# Fitting a minibinder to a ferredoxin domain protein

How can a small helical protein grip a surface that mixes small nonpolar side chains with charges and exposed backbone? Burying nonpolar surface is favorable, but each polar group that loses its water needs a new partner. This is the problem posed by a site on the 4Fe-4S ferredoxin iron-sulfur binding domain protein from Bacillaceae.

Target sequence: MDHYHFIIQADRCVACYACRAACFQENRRSPGDLPRRSVSEQAGESGRPVYLSMACNHCQNPVCVSICPHNNYTKRRDGIVVHDDTHCEGCKLCAEACPFQAPQYNPVTEKVDKCHFCHERLDDGQSPVCVDACPTDALTYAKMPVTAQPGYRYPGNDVPISRFTEPAIVIKHRQPSVNPYRSGGVR

Starting binder, 64 residues: MEELIKKAIYGLIISFFYAKSKNNKELYKQYKIVKKKFREAFENNGSEEEYKKILKLIIKALKQ

Predicted starting complex, target first:
Amino acid sequence: MDHYHFIIQADRCVACYACRAACFQENRRSPGDLPRRSVSEQAGESGRPVYLSMACNHCQNPVCVSICPHNNYTKRRDGIVVHDDTHCEGCKLCAEACPFQAPQYNPVTEKVDKCHFCHERLDDGQSPVCVDACPTDALTYAKMPVTAQPGYRYPGNDVPISRFTEPAIVIKHRQPSVNPYRSGGVR
Amino acid sequence: MEELIKKAIYGLIISFFYAKSKNNKELYKQYKIVKKKFREAFENNGSEEEYKKILKLIIKALKQ
């Protein structure tokens, strides 16, 4: 079973925020919506900064699915975690439980929302807008077997992210923009 | 550090072009060409002249 993963090559990021802007523009539905994708600075090798673009990590063991009292979350067969806000009452339990703070509460609609991997675009043969907008391929994506071991490293450091929900991301450096387990990539 | 700021500015300009192009089939073709050229210049430590040529392509496409 192959699941979608975002692939983050932090040393290719130029901190232009194109991914965040594209996501917000594509997915903005109402006043009060917050951007779903953020870009953070991390300490890199030799003190040079690197940047990580992150949103929902579509976890293999998603706490949002298990905590929602209205069963508003679905993990698709392709690994994408989707929120249906039709019956969302804005309790914020998912936002509080998510180690990545991916669900965002909108006080105007009184509902939560988050990255959905642009699954409608994927189903139509297109890329997520954040990937499509990235000018350096610092942010890409791939389907990977659920048994694959994702990498959470950039030069000289482990990225300090929670792993207990098994986030479906790959963080690496100095890699070509290719599917890692198909290319046999080397560090 | 000044070189990273310049590259971020070029990336921002390309993201603006993406926003204008993502729902316009002809403009999106030009966006893909621009994106590929920018990535190649970035990977090969391209000169300022290479980036300026990319900006000219964007301007030409937007004037149509």

All structures and binding outcomes here come from computational prediction, and none is measured. Each variant is made from, and compared with, the best design so far, called the parent.

## The charged and aromatic side chains

Problem: What happens when K22D reverses a charge in the binder's first helix?

Solution: Predicted affinity decreases. Binder Lys22 forms a salt bridge with target Glu26, which aspartate would probably repel, though the variant cannot be placed reliably.

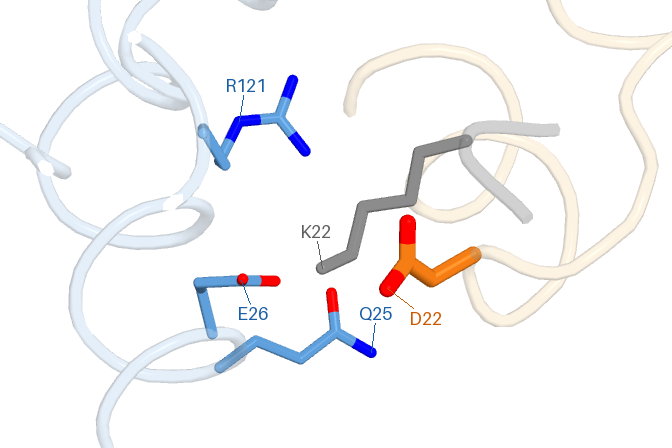
K22D is overlaid on the parent's pose, with the old side chain gray, the new one orange and target Gln25, Glu26 and Arg121 blue. Each close-up shows one of several predicted models, with close polar atoms joined by dashes; some don't hold up in repeat predictions, and the text doesn't count them.

Problem: How does Y28F, in the second helix, fare?

Solution: It lowers predicted affinity. Binder Tyr28 lies against target Asp132 and hydrogen-bonds to it. Phenylalanine lacks only the hydroxyl, which suggests that the bond matters, but its modelled position is uncertain.

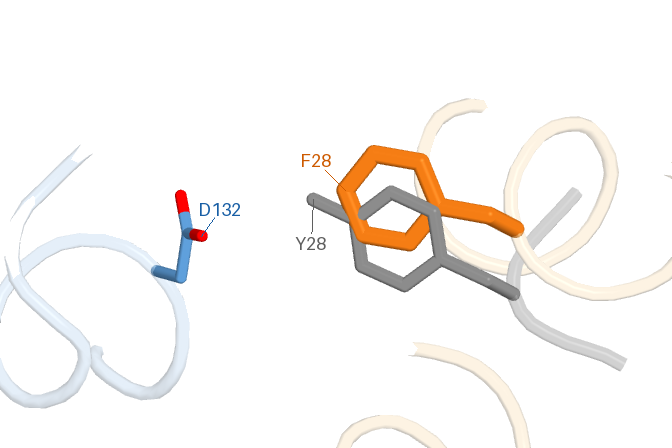
Y28F is shown beside target Asp132.

Problem: What follows when F42M trades a second-helix ring for a flexible chain?

Solution: Predicted affinity is about unchanged, and the parent stays. Methionine keeps the ring's contacts with target Val14 and Thr136 but loses target Arg12. Binder Phe38 now reaches Thr136, perhaps compensating.

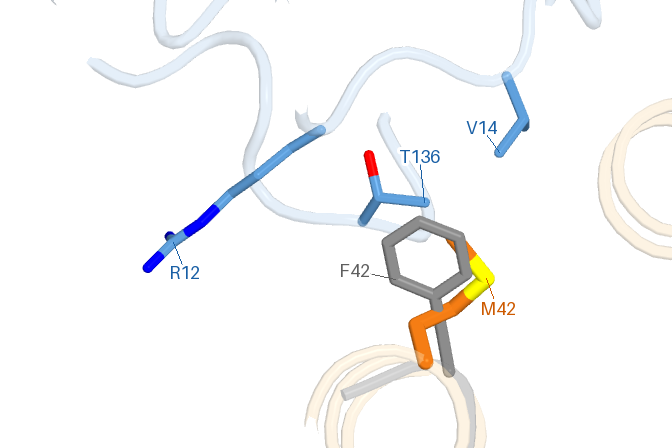
F42M appears with target Arg12, Val14 and Thr136.

## The middle of the first helix

Problem: What does L12F+S15A do, adding a ring and removing a hydroxyl?

Solution: Predicted affinity falls. In the parent, Leu12 grazes target Cys16 and Ser15 rests on target Ala18. No dependable arrangement emerges for the variant, and neither replacement can be blamed alone.

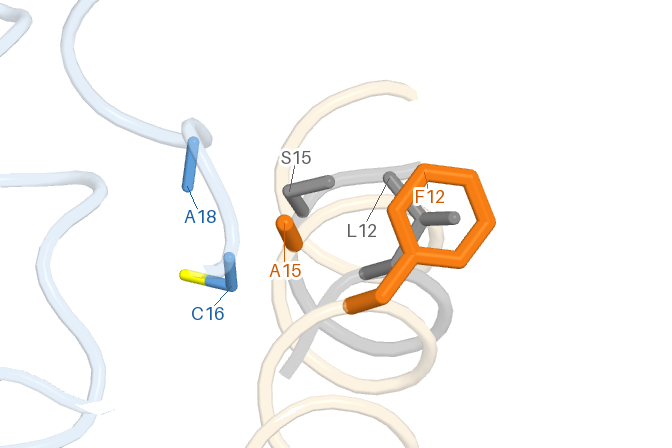
L12F+S15A is shown with target Cys16 and Ala18.

Problem: How does the larger side chain of A19L affect binding?

Solution: Predicted affinity increases greatly, and this variant becomes the parent. Binder Ala19 hardly reaches target Gln25, whereas leucine settles against target Ala21, Ala22 and Gln25. The small alanines probably leave a nonpolar patch that leucine is long enough to cover.

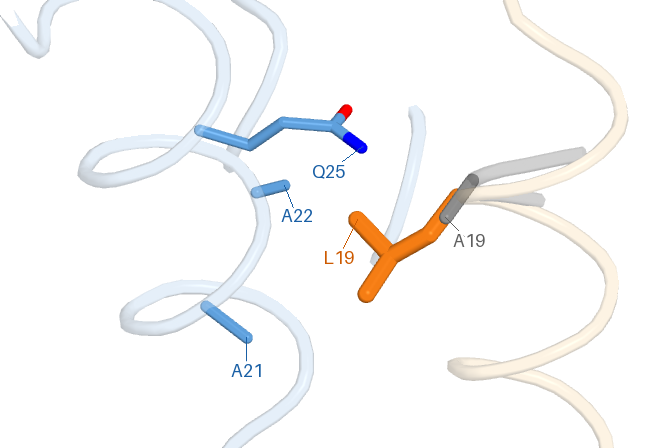
A19L appears with target Ala21, Ala22 and Gln25.

Problem: What if L12S makes a nonpolar position small and polar?

Solution: Predicted affinity rises, so Ser12 is carried forward. Leucine's marginal contact with target Cys16 gives way to a hydrogen bond to that residue's backbone, which seems to suit a small polar partner. Binder Ile14 also picks up contact with target Pro135.

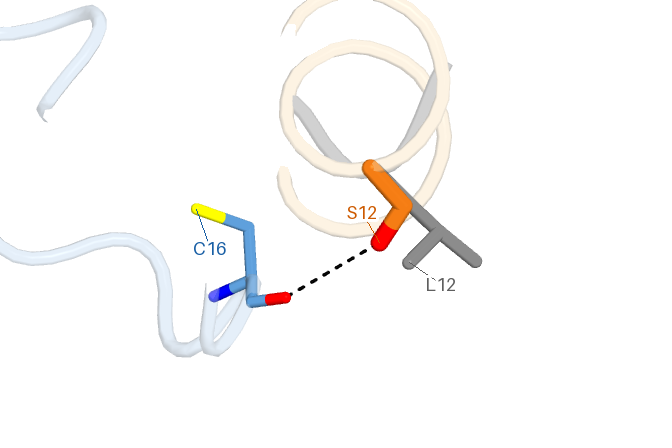
L12S is shown beside target Cys16.

## The rim and beyond

Problem: What comes of E43D+E48D, which shortens acids in the second and third helices?

Solution: Predicted affinity increases, and both replacements enter the parent. Binder Asp43 keeps the salt bridge to target Arg12 without glutamate's packing, while binder residue 48 has no lasting contact in either form. The backbone of binder Leu19 gains a hydrogen bond to target Gln25, and binder Ile14 leaves target Pro135. A subtle repositioning may help, but neither replacement can be credited alone.

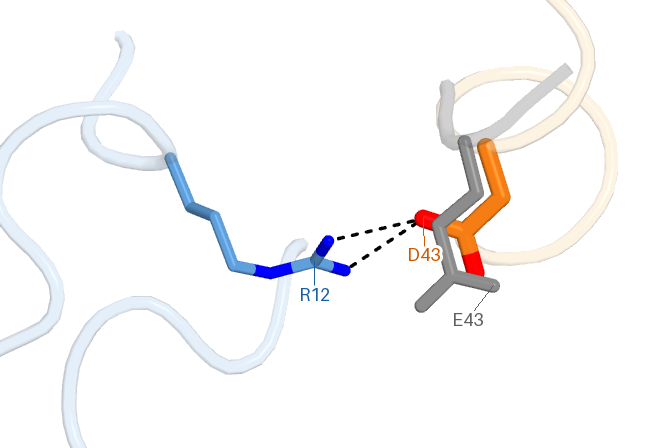
E43D appears beside target Arg12.

Problem: How does E3R+N45G, altering the first helix and a loop, turn out?

Solution: The result is a decrease in predicted affinity. Neither position steadily touches the target before or after, and binder Met1 gains contact with target Pro49. These contacts do not explain the loss.

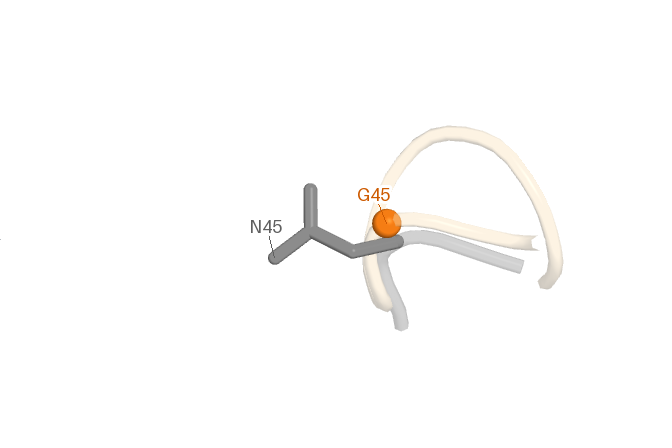
N45G is shown with no target residue near enough to draw.

## The late turns of the first helix

Problem: What is the effect of K22P?

Solution: Predicted affinity drops sharply. Binder Lys22 lies along target Gln25 and pairs with target Glu26, while proline only brushes Gln25. Lacking a backbone amide hydrogen, proline may also disturb the helix.

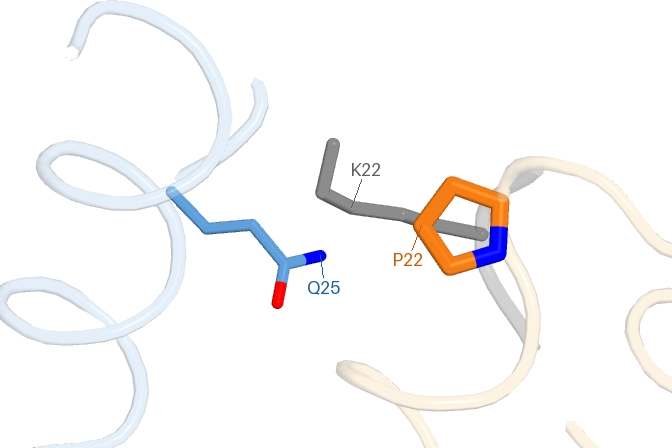
K22P is shown near target Gln25, with the parent overlaid on the variant's pose.

Problem: And what of E3R+K22M?

Solution: Predicted affinity decreases. Binder Met22 touches target Gln25, Glu26 and Val129 but cannot form the salt bridge, and binder Ser12 loses its bond to target Cys16. Packing may be a poor substitute for charge pairing, although Arg3, which has no steady target contact, could contribute.

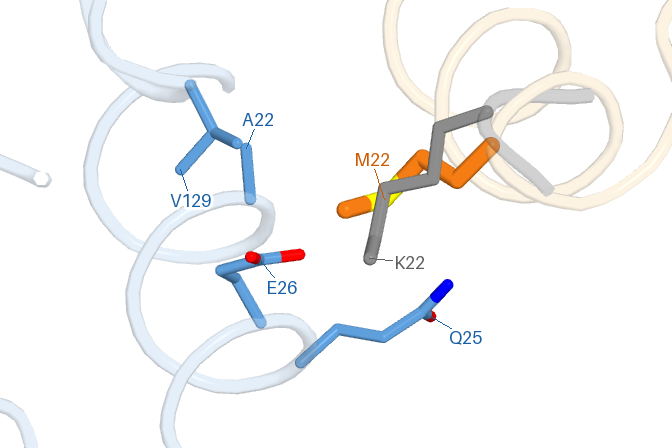
K22M appears with target Ala22, Gln25, Glu26 and Val129.

Problem: What happens when Y18K exchanges a ring for a positive charge?

Solution: A large decrease in predicted affinity follows. Binder Tyr18 covers target Ala22, Asp132 and Ala133 and hydrogen-bonds to Asp132. Lysine could in principle pair with that acid but probably cannot replace the ring's broad surface. Its actual contacts remain uncertain.

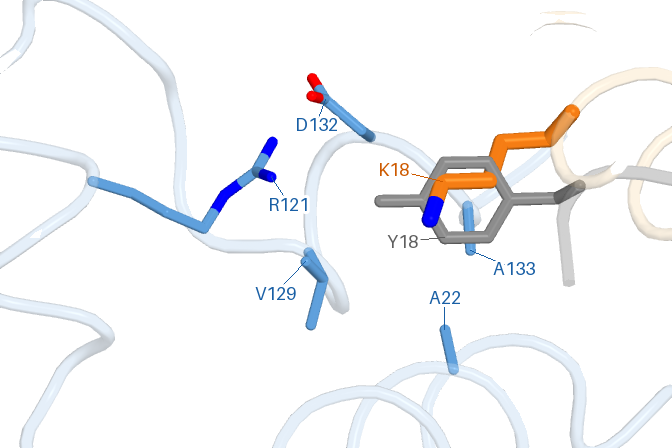
Y18K is shown with target Ala22, Arg121, Val129, Asp132 and Ala133.

## Across the two-helix face

Problem: How does R39K, swapping positive side chains in the second helix, compare?

Solution: Predicted affinity holds roughly steady, and the parent keeps Arg39. Lysine still lies against target Asp137, but loses the salt bridge to it and approaches the like charge of target Arg12. The contacts do not explain why this costs so little.

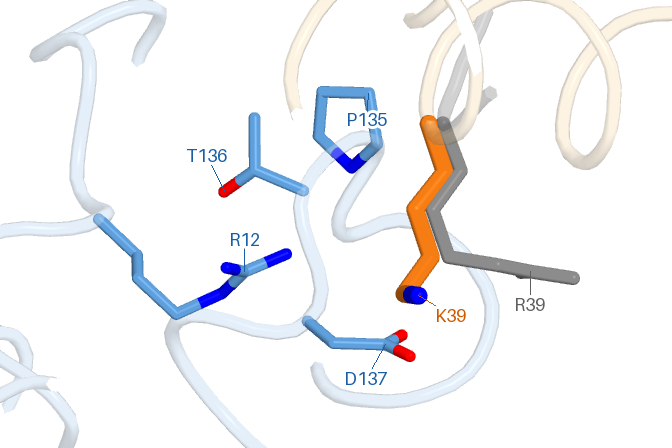
R39K appears with target Arg12, Pro135, Thr136 and Asp137.

Problem: What does L19N+K35N do, with an asparagine in each of these helices?

Solution: It greatly decreases predicted affinity, and no trustworthy pose results. The binder gives up Leu19, which covers target Ala21 and Ala22, and Lys35, which hydrogen-bonds to the backbone of target Val131 and Asp132. Asparagine may be too polar for one job and too short for the other, but the effects cannot be separated.

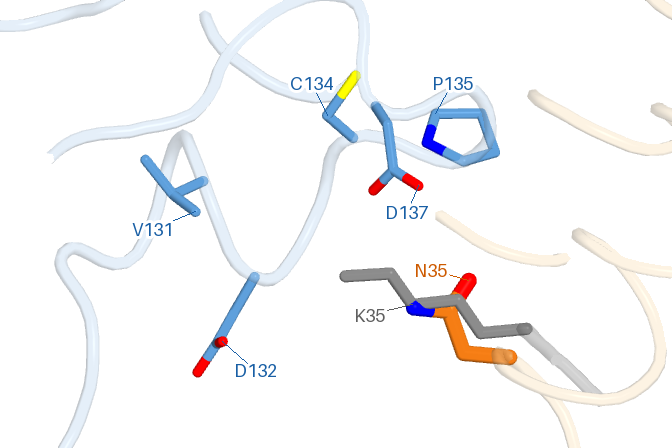
K35N is shown with target Val131, Asp132, Cys134, Pro135 and Asp137.

Problem: How do the new rings of L19F+Y28H fare?

Solution: Predicted affinity falls steeply. Binder Phe19 touches target Ala18, Ala21 and Ala22 but loses Gln25, while binder His28 keeps the bond to target Asp132 without the packing. Binder Lys7, Ser12 and Ser15 lose their contacts as Ile14 and Lys35 meet target Pro135. The interface appears to shift, through either replacement or both.

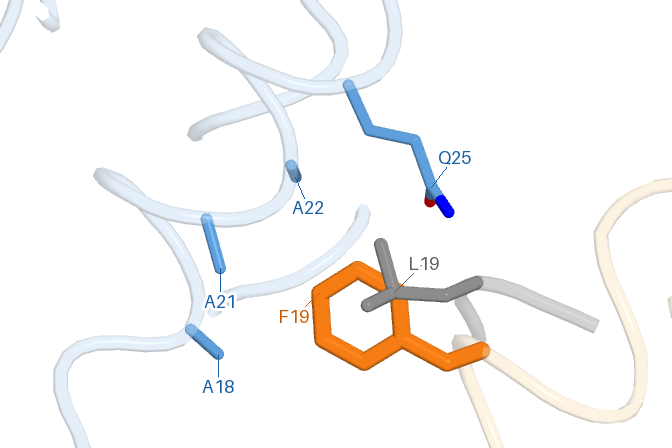
L19F appears with target Ala18, Ala21, Ala22 and Gln25.

Problem: What results from Y31I in the second helix?

Solution: The decrease in predicted affinity is large. Binder Tyr31 hydrogen-bonds to the backbone of target Asp132, and isoleucine has neither the reach nor the hydroxyl to do so. That is a plausible cause, though the variant's placement is unresolved.

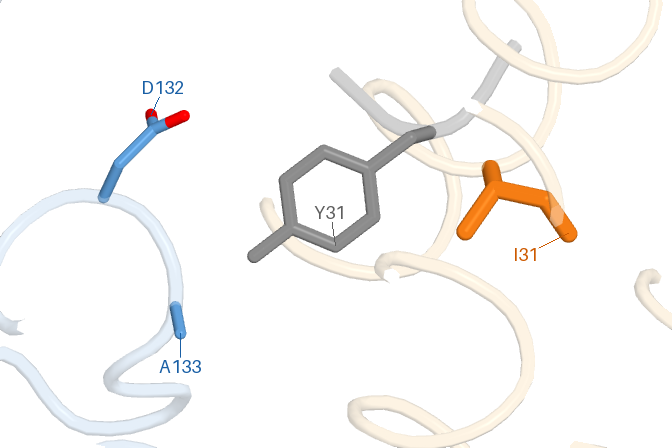
Y31I is shown with target Asp132 and Ala133.

Problem: What if Y18W enlarges a ring in the first helix?

Solution: Predicted affinity goes down. Tryptophan keeps tyrosine's contacts and adds target Val129. However, binder Leu19 leaves target Ala21 and Ala22, and binder Ser12 loses its hydrogen bond, suggesting that the extra bulk displaces the helix.

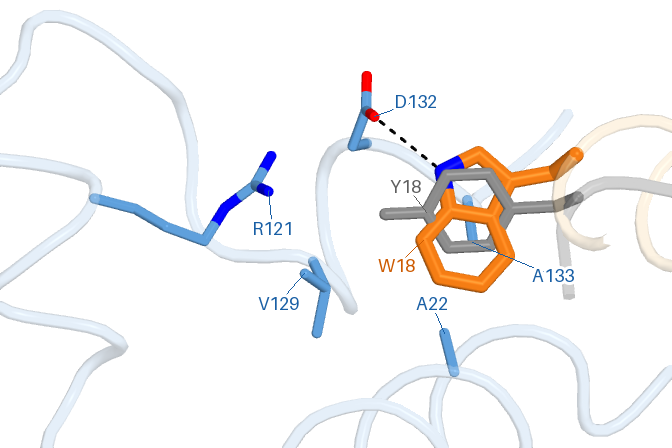
Y18W appears with target Ala22, Arg121, Val129, Asp132 and Ala133.

Problem: How does K22Y, one turn farther along, affect binding?

Solution: Predicted affinity decreases greatly. Tyrosine still touches target Gln25, but offers target Glu26 a hydrogen bond in place of a salt bridge. Binder Tyr18 loses its bond to target Asp132, and binder Leu19 loses its contact with target Ala22 and its bond to Gln25. Lost charge and added bulk may both contribute.

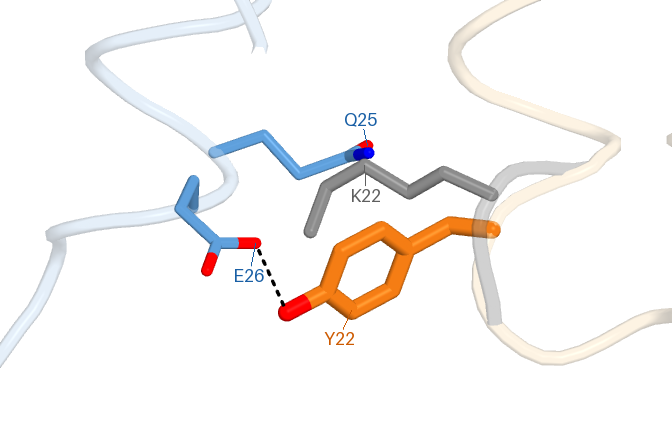
K22Y is shown with target Gln25 and Glu26.

## The whole interface

The best design carries A19L+L12S+E43D+E48D. Its predicted affinity is far above that of the start, and its interface is modelled with confidence.

Final sequence: MEELIKKAIYGSIISFFYLKSKNNKELYKQYKIVKKKFREAFDNNGSDEEYKKILKLIIKALKQ

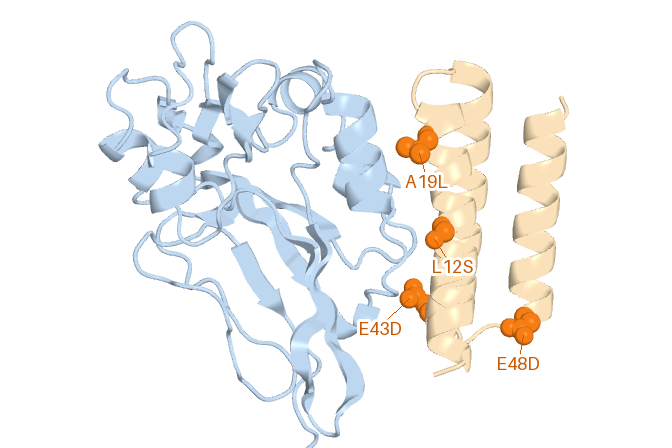
The final complex shows the target in pale blue and the binder in pale orange, with side chains that differ from the start as orange spheres.

On the binder's first helix, the predictions favor a small hydrogen-bonding side chain at 12 for the backbone of target Cys16, tyrosine at 18, leucine at 19 over target Ala21 and Ala22, and lysine at 22 opposite target Glu26.

On the second helix, they favor tyrosines at 28 and 31, which join Tyr18 in hydrogen bonding to target Asp132. Binder Lys35 reaches the nearby target backbone and Asp43 pairs with target Arg12, though neither is tested alone. Binder position 39 tolerates either arginine or lysine, and 42 either phenylalanine or methionine.

The predictions argue against removing the positive charge at 22, stripping the tyrosine hydroxyls, or adding bulk that gains a local contact at the expense of others along the helix.